Target, flagellar assembly factor FliW from Ammoniphilus: MIIITPMFGQVEVEESRVISFPNGVPGFPDSKTFVFMDLPDTSFQIMQSTEDELYFFVINPFEFFKKYEIVIPDAVIESLKIQKEEDVAIYNIVTIKDDLSQSTANMQAPIIINARSCQGKQHVLSDSKYSIRQPLFTPIAAQAVSE

Starting nanobody (numbered sequentially, not by an antibody scheme): QVQLQESGGGLVQAGGSLRLSCAASGNISSLLLMGWYRQAPGKERELVASILLERFTNYADSVKGRFTISRDNAKNTVYLQMNSLKPEDTAVYYCAADDLLRRPLGGQGLTGMDYWGQGTQVTVSS

Structure prediction before any mutation:
């Protein structure tokens, strides 16, 4: 299929790569199909709607935060048809700032994907210890520079 | 409101060069992705080049190696350097920008280019 993306223009994608979000994502309940594309030479990916120009920057949270843990409720496991842990992919939405070092991730609401069923959901964790605006980068300047 | 104003278009011979400029004004501190699009008569508008912040660039295959996008945040201006121009590059060129502050959920989702310039004509003669 051919999709129009703000970042890459017109892109041909295989339908087998499309991930279904039956309930959409929060704030965008009518956007129900997405593909994930690499942003070259970065740790970011683009979560691109196949239905319009909507997109999100996302990260693999385990590459940034080794202690990140989530408990997936049984209801989510069942709705996504998760059978094996190895079939699960996790992404977190990023807010990119004009100063890239100030960018943050929503660690309270991971995107949970069953790569086998090609189904996904953004799930809000019940554990309040995670931030919706978690800094992604250890600022080198934060050690040496006052506010 | 953000306003985008293109300049630098014109008539040039094949093999020549032009530099397009797009000056942004208004509340511009949240412009994340900026780009150049073009539309030839009877064709759909296509992305020519995009730049995320000042760093991450993307180009249409038809212009890769010939065109260079750059951004000067101090002047709030994005540029398109067009070298080795061909007659098929003839089009109206539009500057576009995506405004993070206009997102419904506080900037988590990006909905494509929010602002568009009026366009500038580039004509490449054989």
């Amino acid at each position: 299929m051919i999709i129009i993306t703000p970042m890459f223009g017109q892109v041909e994608v295989e339908e087998s790569r499309v991930i279904s979000f039956p309930n959409g994502v929060p704030g965008f309940p009518d956007s129900k199909t997405f593909v994930f594309m690499d942003l070259p030479d970065t740790s970011f990916q683009i979560m691109q709607s196949t239905e319009d120009e909507l997109y999100f920057f996302v990260i693999n949270p385990f590459e940034f935060f080794k202690k990140y843990e989530i408990v997936i409720p049984d209801a989510v496991i069942e709705s996504l048809k998760i059978q094996k842990e190895e079939d699960v992919a996790i992404y977190n939405i990023v807010t990119i700032k004009d100063d890239l070092s100030q960018s943050t991730a929503n660690m309270q609401a991971p995107i949970i994907i069953n790569a086998r069923s090609c189904q996904g959901k953004q799930h809000v964790l019940s554990d309040s210890k995670y931030s919706i605006r978690q800094p992604l980068f250890t600022p080198i300047a934060a050690q040496a520079v006052s506010e | 409101q953000v306003q985008l104003q293109e300049s630098g278009g014109g008539l040039v011979q094949a093999g020549g060069s032009l530099r397009l400029s797009c000056a942004a004004s208004g509340n511009i501190s949240s412009l994340l992705l900026m780009g150049w699009y073009r539309q030839a008569p009877g064709k759909e508008r296509e992305l020519v080049a995009s730049i995320l912040l000042e760093r991450f660039t993307n180009y249409a295959d038809s212009v890769k190696g010939r065109f260079t996008i750059s951004r000067d945040n101090a002047k709030n201006t994005v540029y398109l350097q067009m070298n080795s121009l061909k007659p098929e590059d003839t089009a109206v060129y539009y500057c576009a920008a995506d405004d993070l502050l206009r997102r419904p959920l506080g900037g988590q989702g990006l909905t494509g280019m929010d602002y568009w310039g009026q366009g500038t004509q580039v004509t490449v003669s054989s």

All structures and binding outcomes were computed, not measured.

## Variant 1: p.Leu101Ser + p.Gln108Ala

In the binder's CDR3, Leu101 had no stable target contact, while Gln108 rested against target Ile93. Carrying p.Leu101Ser + p.Gln108Ala, the nanobody was predicted to be a stronger binder and became the parent sequence. Ser101 found no partner, and Ala108 grazed target Tyr55, Phe56 and Ile93 through Thr95. Alanine may have fitted more easily against these strands, although neither edit was tested alone.

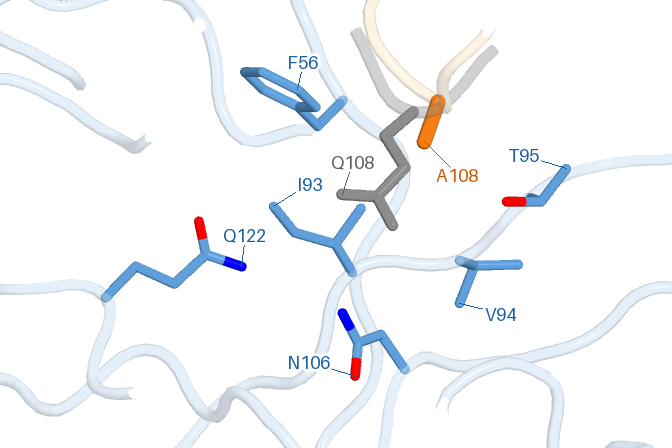
The p.Gln108Ala edit (old side chain gray, new orange) beside target Phe56, Ile93, Val94 and Thr95 (blue). In every panel, a dashed line is a polar contact in that particular model; only those that persist from model to model count as bonds in the text.

## Variant 2: p.Leu100Pro

Binder Leu100, in CDR3, only brushed target Ile96 and Asp98. When p.Leu100Pro was assessed, the modelled binder outperformed the parent sequence, and the edit was kept. Pro100 had no lasting contact, so the gain may have come from stiffening the loop.

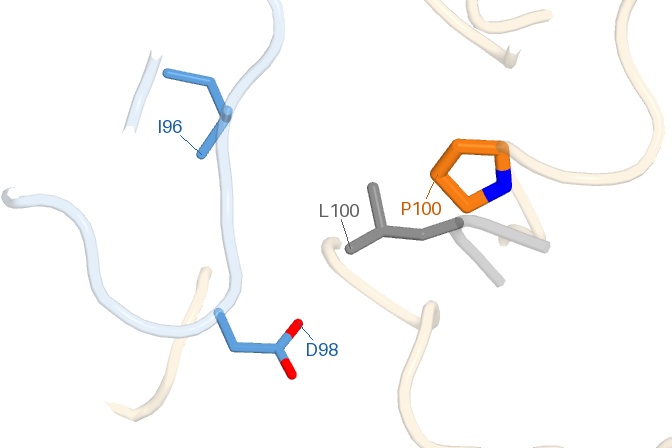
The p.Leu100Pro edit near target Ile96 and Asp98.

## Variant 3: p.Ser29Leu + p.Ser50Arg + p.Asp98Met

CDR1 Ser29 grazed target Asp98, CDR2 Ser50 hydrogen-bonded to the backbone of target Met7, and the binder's own Asp98, in CDR3, hydrogen-bonded to target Tyr55. Per the prediction, these edits appeared to compromise binding severely, and they were dropped. No reliable pose emerged. Arginine may have been too bulky beside target Met7, but its effect was not isolated.

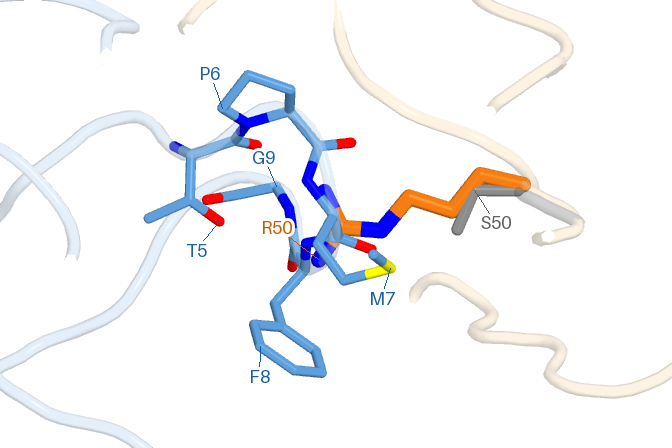
The p.Ser50Arg edit, overlaid on the parent pose, with target Thr5 through Gly9.

## Variant 4: p.Ser29Arg + p.Leu52Ser

Binder Ser29 lay at the edge of target Asp98, while CDR2 Leu52 pressed against target Met7 and Phe57. With p.Ser29Arg + p.Leu52Ser, the binder was expected to bind far less avidly, so the parent sequence stood. The complex could not be modelled with confidence. Placing a small polar serine against two hydrophobic side chains was a plausible cause.

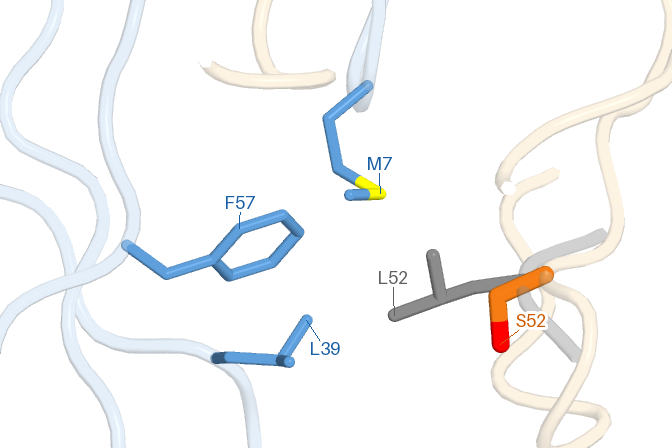
The p.Leu52Ser edit, overlaid on the parent pose, with target Met7, Leu39 and Phe57.

## Variant 5: p.Leu110Phe + p.Thr111Glu

CDR3 Leu110 shared a backbone hydrogen bond with target Tyr55 and packed against Tyr55 and Phe57, while binder Thr111 contacted target Leu54. Carrying both edits, the nanobody was predicted to be a much weaker binder and was set aside. Phe110 kept the backbone bond but traded target Phe57 for Pro6 and Glu53. Glu111 met target Phe28, and binder Asp98 lost its bond to target Tyr55. The ring may have fitted poorly, or target Asp52 and Glu53 may have repelled the glutamate.

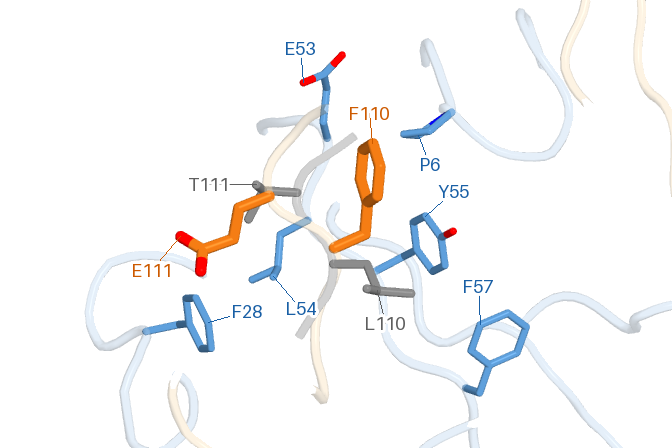
The p.Leu110Phe + p.Thr111Glu edits with target Pro6, Phe28, Glu53, Leu54, Tyr55 and Phe57.

## Variant 6: p.Thr111Ser + p.Gly112Glu

Binder Thr111 leaned on target Leu54, and its neighbor Gly112 skimmed target Pro6, Glu53 and Tyr55. Assessed computationally, this variant greatly underperformed the parent sequence and was discarded. No dependable pose was found. Serine removed a methyl group that may have served packing, and glutamate may have brought unwelcome bulk and charge toward target Glu53.

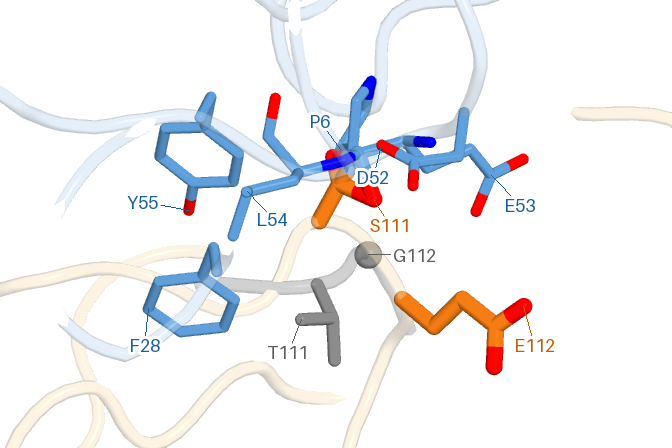
The p.Thr111Ser + p.Gly112Glu edits with target Pro6 and Asp52 through Tyr55.

## Variant 7: p.Ser29Asn + p.Leu33Ile + p.Ser50Ala

In CDR1, Ser29 brushed target Asp98 and Leu33 covered target Pro6 and Met7. Binder Ser50 bonded to the Met7 backbone. Per the model, the edits appeared to compromise binding sharply, and none was kept. Asn29 stayed peripheral, Ile33 exchanged target Pro6 for Tyr55, and Ala50 touched Met7 without a hydrogen bond. Binder Asn58 bonded to that backbone instead, which apparently did not offset the missing hydroxyl or altered packing.

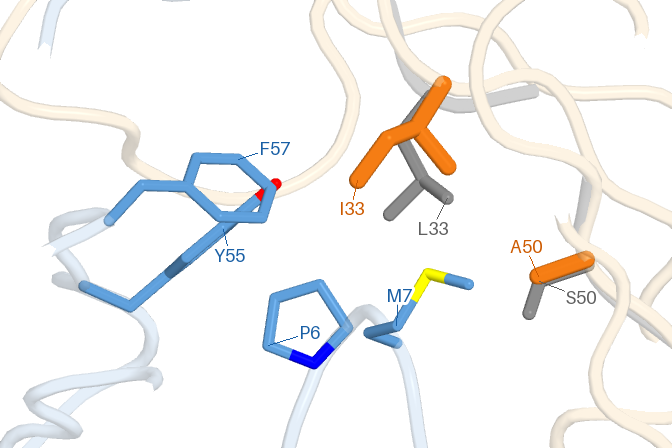
The p.Leu33Ile + p.Ser50Ala edits with target Pro6, Met7, Tyr55 and Phe57.

## Variant 8: p.Gly109Ala + p.Thr111Arg

CDR3 Gly109 lightly touched target Phe28 and Leu54 through Phe56, while binder Thr111 sat against Leu54. With p.Gly109Ala + p.Thr111Arg, the binder was predicted to bind more avidly and became the parent sequence. Ala109 packed against target Phe28 and Phe56, and Arg111 retained target Leu54 while forming a salt bridge with Asp52. Binder Phe56 also reached target Leu39. Added hydrophobic contact and complementary charge may both have helped, despite the loss of binder Asp98's bond to target Tyr55.

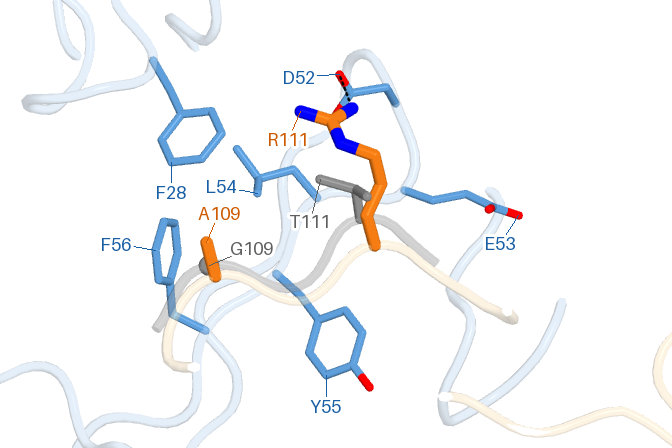
The p.Gly109Ala + p.Thr111Arg edits with target Phe28, Asp52, Leu54 and Phe56.

## Variant 9: p.Ser30Asn + p.Leu52Phe

CDR1 Ser30 scarcely reached target Asp98, and binder Leu52 lay against target Met7 and Phe57. Carrying p.Ser30Asn + p.Leu52Phe, the nanobody was modelled as a stronger binder, and both edits went forward. Asn30 settled against target Asp98, while Phe52 kept leucine's partners and added target Ile96. The larger ring plausibly filled this hydrophobic patch better, though either edit could have contributed.

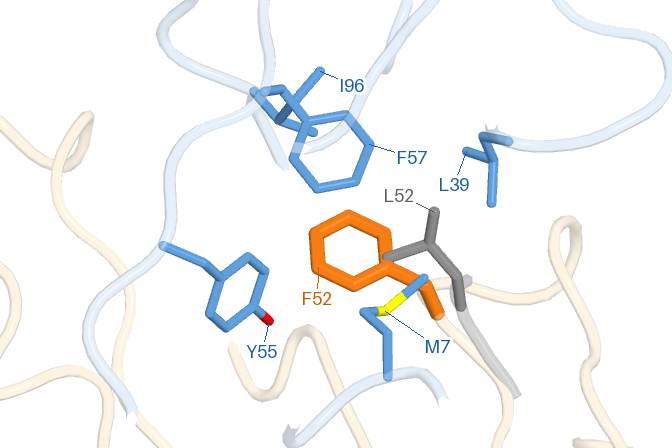
The p.Leu52Phe edit with target Met7, Leu39, Tyr55, Phe57 and Ile96.

## Variant 10: p.Gly107Ile + p.Gly112Phe

CDR3 Gly107 grazed target Thr95, and binder Gly112 grazed target Pro6 and Glu53. On assessment, the modelled binder fell far short of the parent sequence, which was retained. No trustworthy pose was available to explain this. The loop may have needed glycine's small size or backbone freedom at one or both positions.

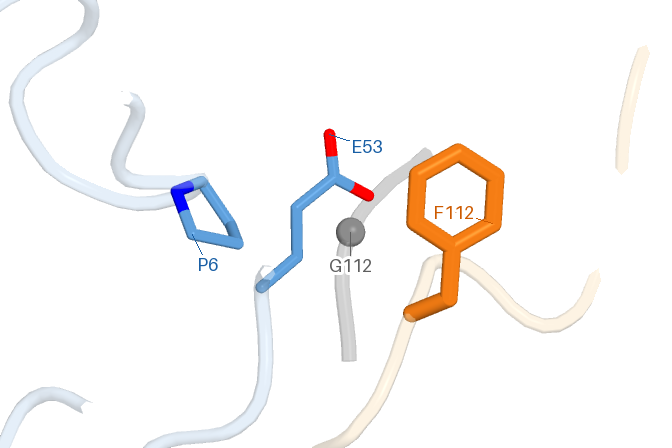
The p.Gly112Phe edit near target Pro6 and Glu53.

## Variant 11: p.Arg55His + p.Asn58His + p.Gly106Tyr

In CDR2, Arg55 brushed target Leu100 and Asn58 rested on target Phe8, while CDR3 Gly106 skimmed target Thr95 and Lys97. Per the prediction, the edits appeared to boost binding, and all entered the parent sequence. His55 packed against target Leu100, His58 added a hydrogen bond to the target Phe8 backbone, and binder Phe52 gained target Tyr55. Tyr106 had no stable partner, which suggested, without proving, that the benefit arose in CDR2.

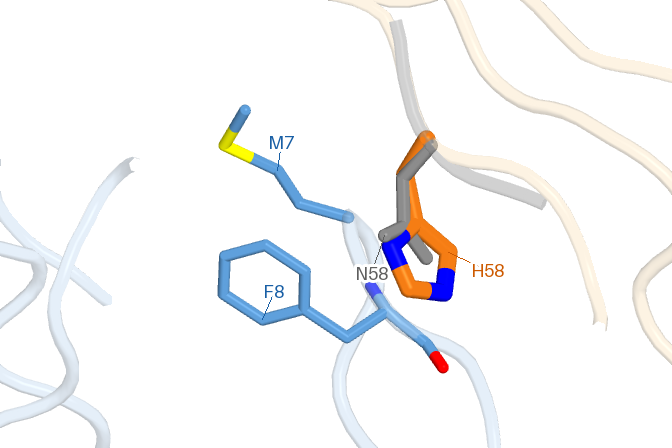
The p.Asn58His edit beside target Met7 and Phe8.

## Variant 12: p.Leu53Trp + p.Phe56Met

CDR2 Leu53 contacted target Asp98 and Leu100, while binder Phe56 nestled among target Leu39, Thr42, Phe44, Phe57, Leu100 and Val145. With both edits, the binder was expected to bind far less avidly, and neither was kept. Trp53 retained only target Asp98, Met56 retained only target Thr42, Phe44 and Phe57, and binder Phe52 lost target Tyr55. Reduced hydrophobic coverage was the likely cause.

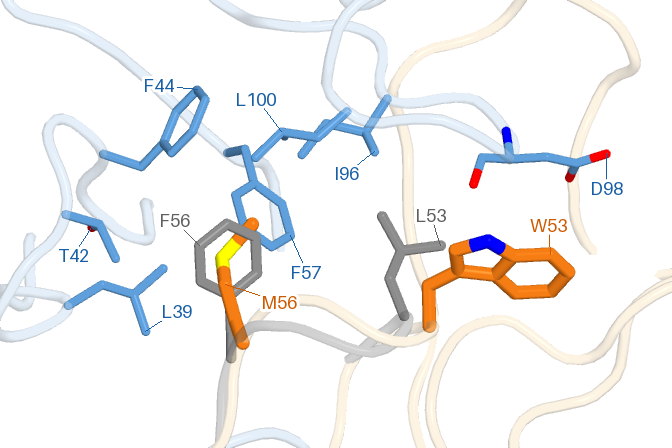
The p.Leu53Trp + p.Phe56Met edits with target Leu39, Thr42, Phe44, Phe57, Asp98 and Leu100.

## Variant 13: p.Leu33Ile + p.Ala108Leu

Binder Leu33 lay on target Pro6 and Met7, and binder Ala108 on target Thr95. Carrying these edits, the nanobody was predicted to be a far weaker binder and was dropped. Its placement on the target was uncertain. Leu108 may have crowded the target strand, but Ile33 had also appeared in the poorly performing variant 7.

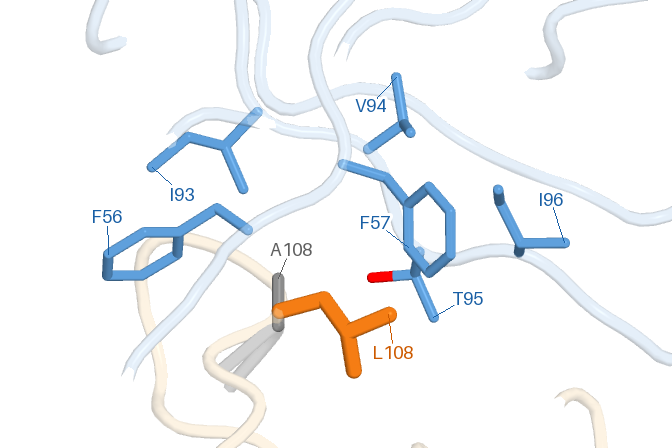
The p.Ala108Leu edit with target Phe56, Phe57 and Ile93 through Ile96.

## Variant 14: p.His58Asn + p.Leu110Gly

Binder His58 touched and hydrogen-bonded to target Phe8, while binder Leu110 paired with the target Tyr55 backbone and packed against Tyr55 and Phe57. Assessed in silico, the variant underperformed the parent sequence by a wide margin and was discarded. Asn58 preserved both Phe8 interactions, but Gly110 kept only its backbone bond. The pose shifted: binder Phe56 lost target Phe44 and Phe57, binder Phe52 traded target Tyr55 for Leu39, and binder Tyr106 met target Pro26 and Gly27. The leucine side chain had probably anchored the original arrangement.

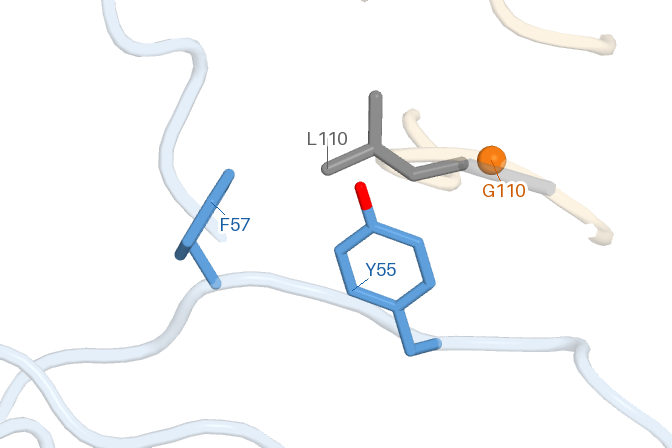
The p.Leu110Gly edit beside target Tyr55 and Phe57.

## Variant 15: p.Ser50Gly + p.Gly112Pro

Binder Ser50 bonded to the target Met7 backbone, and binder Gly112 lightly touched target Pro6 and Glu53. Per the model, the pair appeared to compromise binding heavily, so the parent sequence stood. No convincing pose formed. Losing the hydroxyl or constraining CDR3 with proline could each have been responsible.

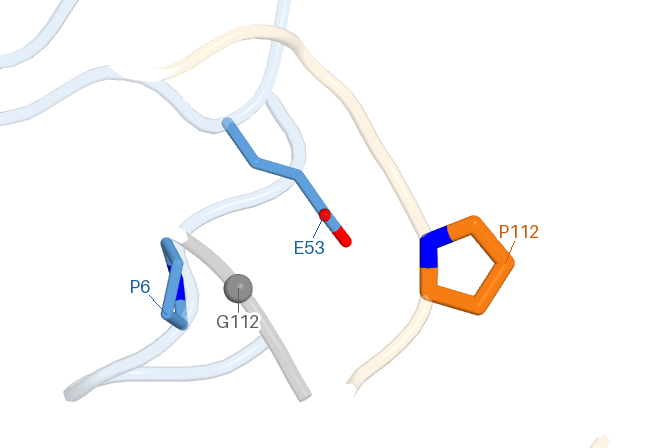
The p.Gly112Pro edit, overlaid on the parent pose, with target Pro6 and Glu53.

## Variant 16: p.Ser50Met

This edit alone replaced binder Ser50, the hydrogen-bond partner of the target Met7 backbone. With p.Ser50Met, the binder was predicted to bind much less avidly, and the edit was dropped. Met50 merely grazed target Pro6 and Met7. Binder Leu33 lost target Pro6 and binder Phe52 lost target Met7 and Tyr55, although binder Phe56 gained target Met7 and Phe8. Serine's small size and hydroxyl apparently supported the surrounding packing.

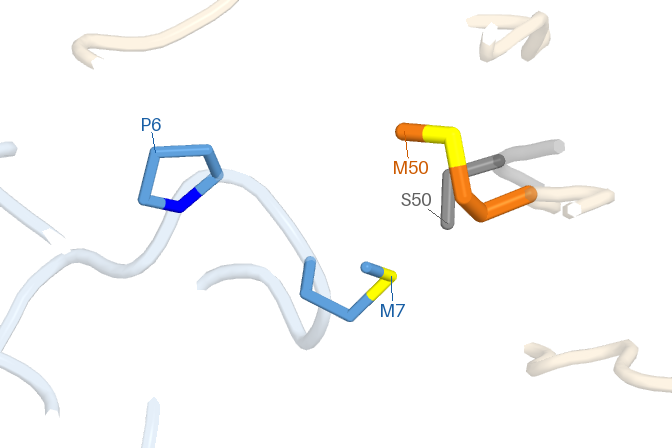
The p.Ser50Met edit beside target Pro6 and Met7.

## Final design and target preferences

Variant 11 was the best design, combining its edits with those of variants 1, 2, 8 and 9. It had a confidently modelled interface and far better predicted binding than the start.

Final sequence: QVQLQESGGGLVQAGGSLRLSCAASGNISNLLLMGWYRQAPGKERELVASIFLEHFTHYADSVKGRFTISRDNAKNTVYLQMNSLKPEDTAVYYCAADDPSRRPLYGAALRGMDYWGQGTQVTVSS

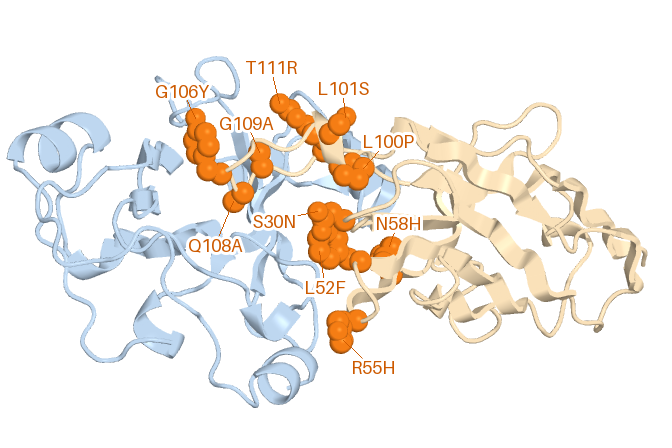
The final complex, with the target pale blue, the binder pale orange and changed side chains as orange spheres.

The predictions favored broad hydrophobic coverage: binder Phe52, Phe56 and Leu110 around target Phe57, binder Leu33 and framework Leu47 along target Pro6 through Gly9, and binder Leu53, with His55, against target Leu100. They also favored hydrogen bonds to the target backbone, from binder Ser50 to Met7, His58 to Phe8 and the Leu110 main chain to Tyr55. In CDR3, proline helped at 100, and alanines at 108 and 109 accompanied gains. So did arginine at 111 near target Asp52, although its salt bridge was not among the final design's main contacts.

The predictions most clearly disfavored replacing binder Ser50. Evidence from combined edits also argued against replacing binder Gly112 or Leu110, and against isoleucine at 33, serine at 52, tryptophan at 53 with methionine at 56, bulk at 107 or 108, and negative charge at 111.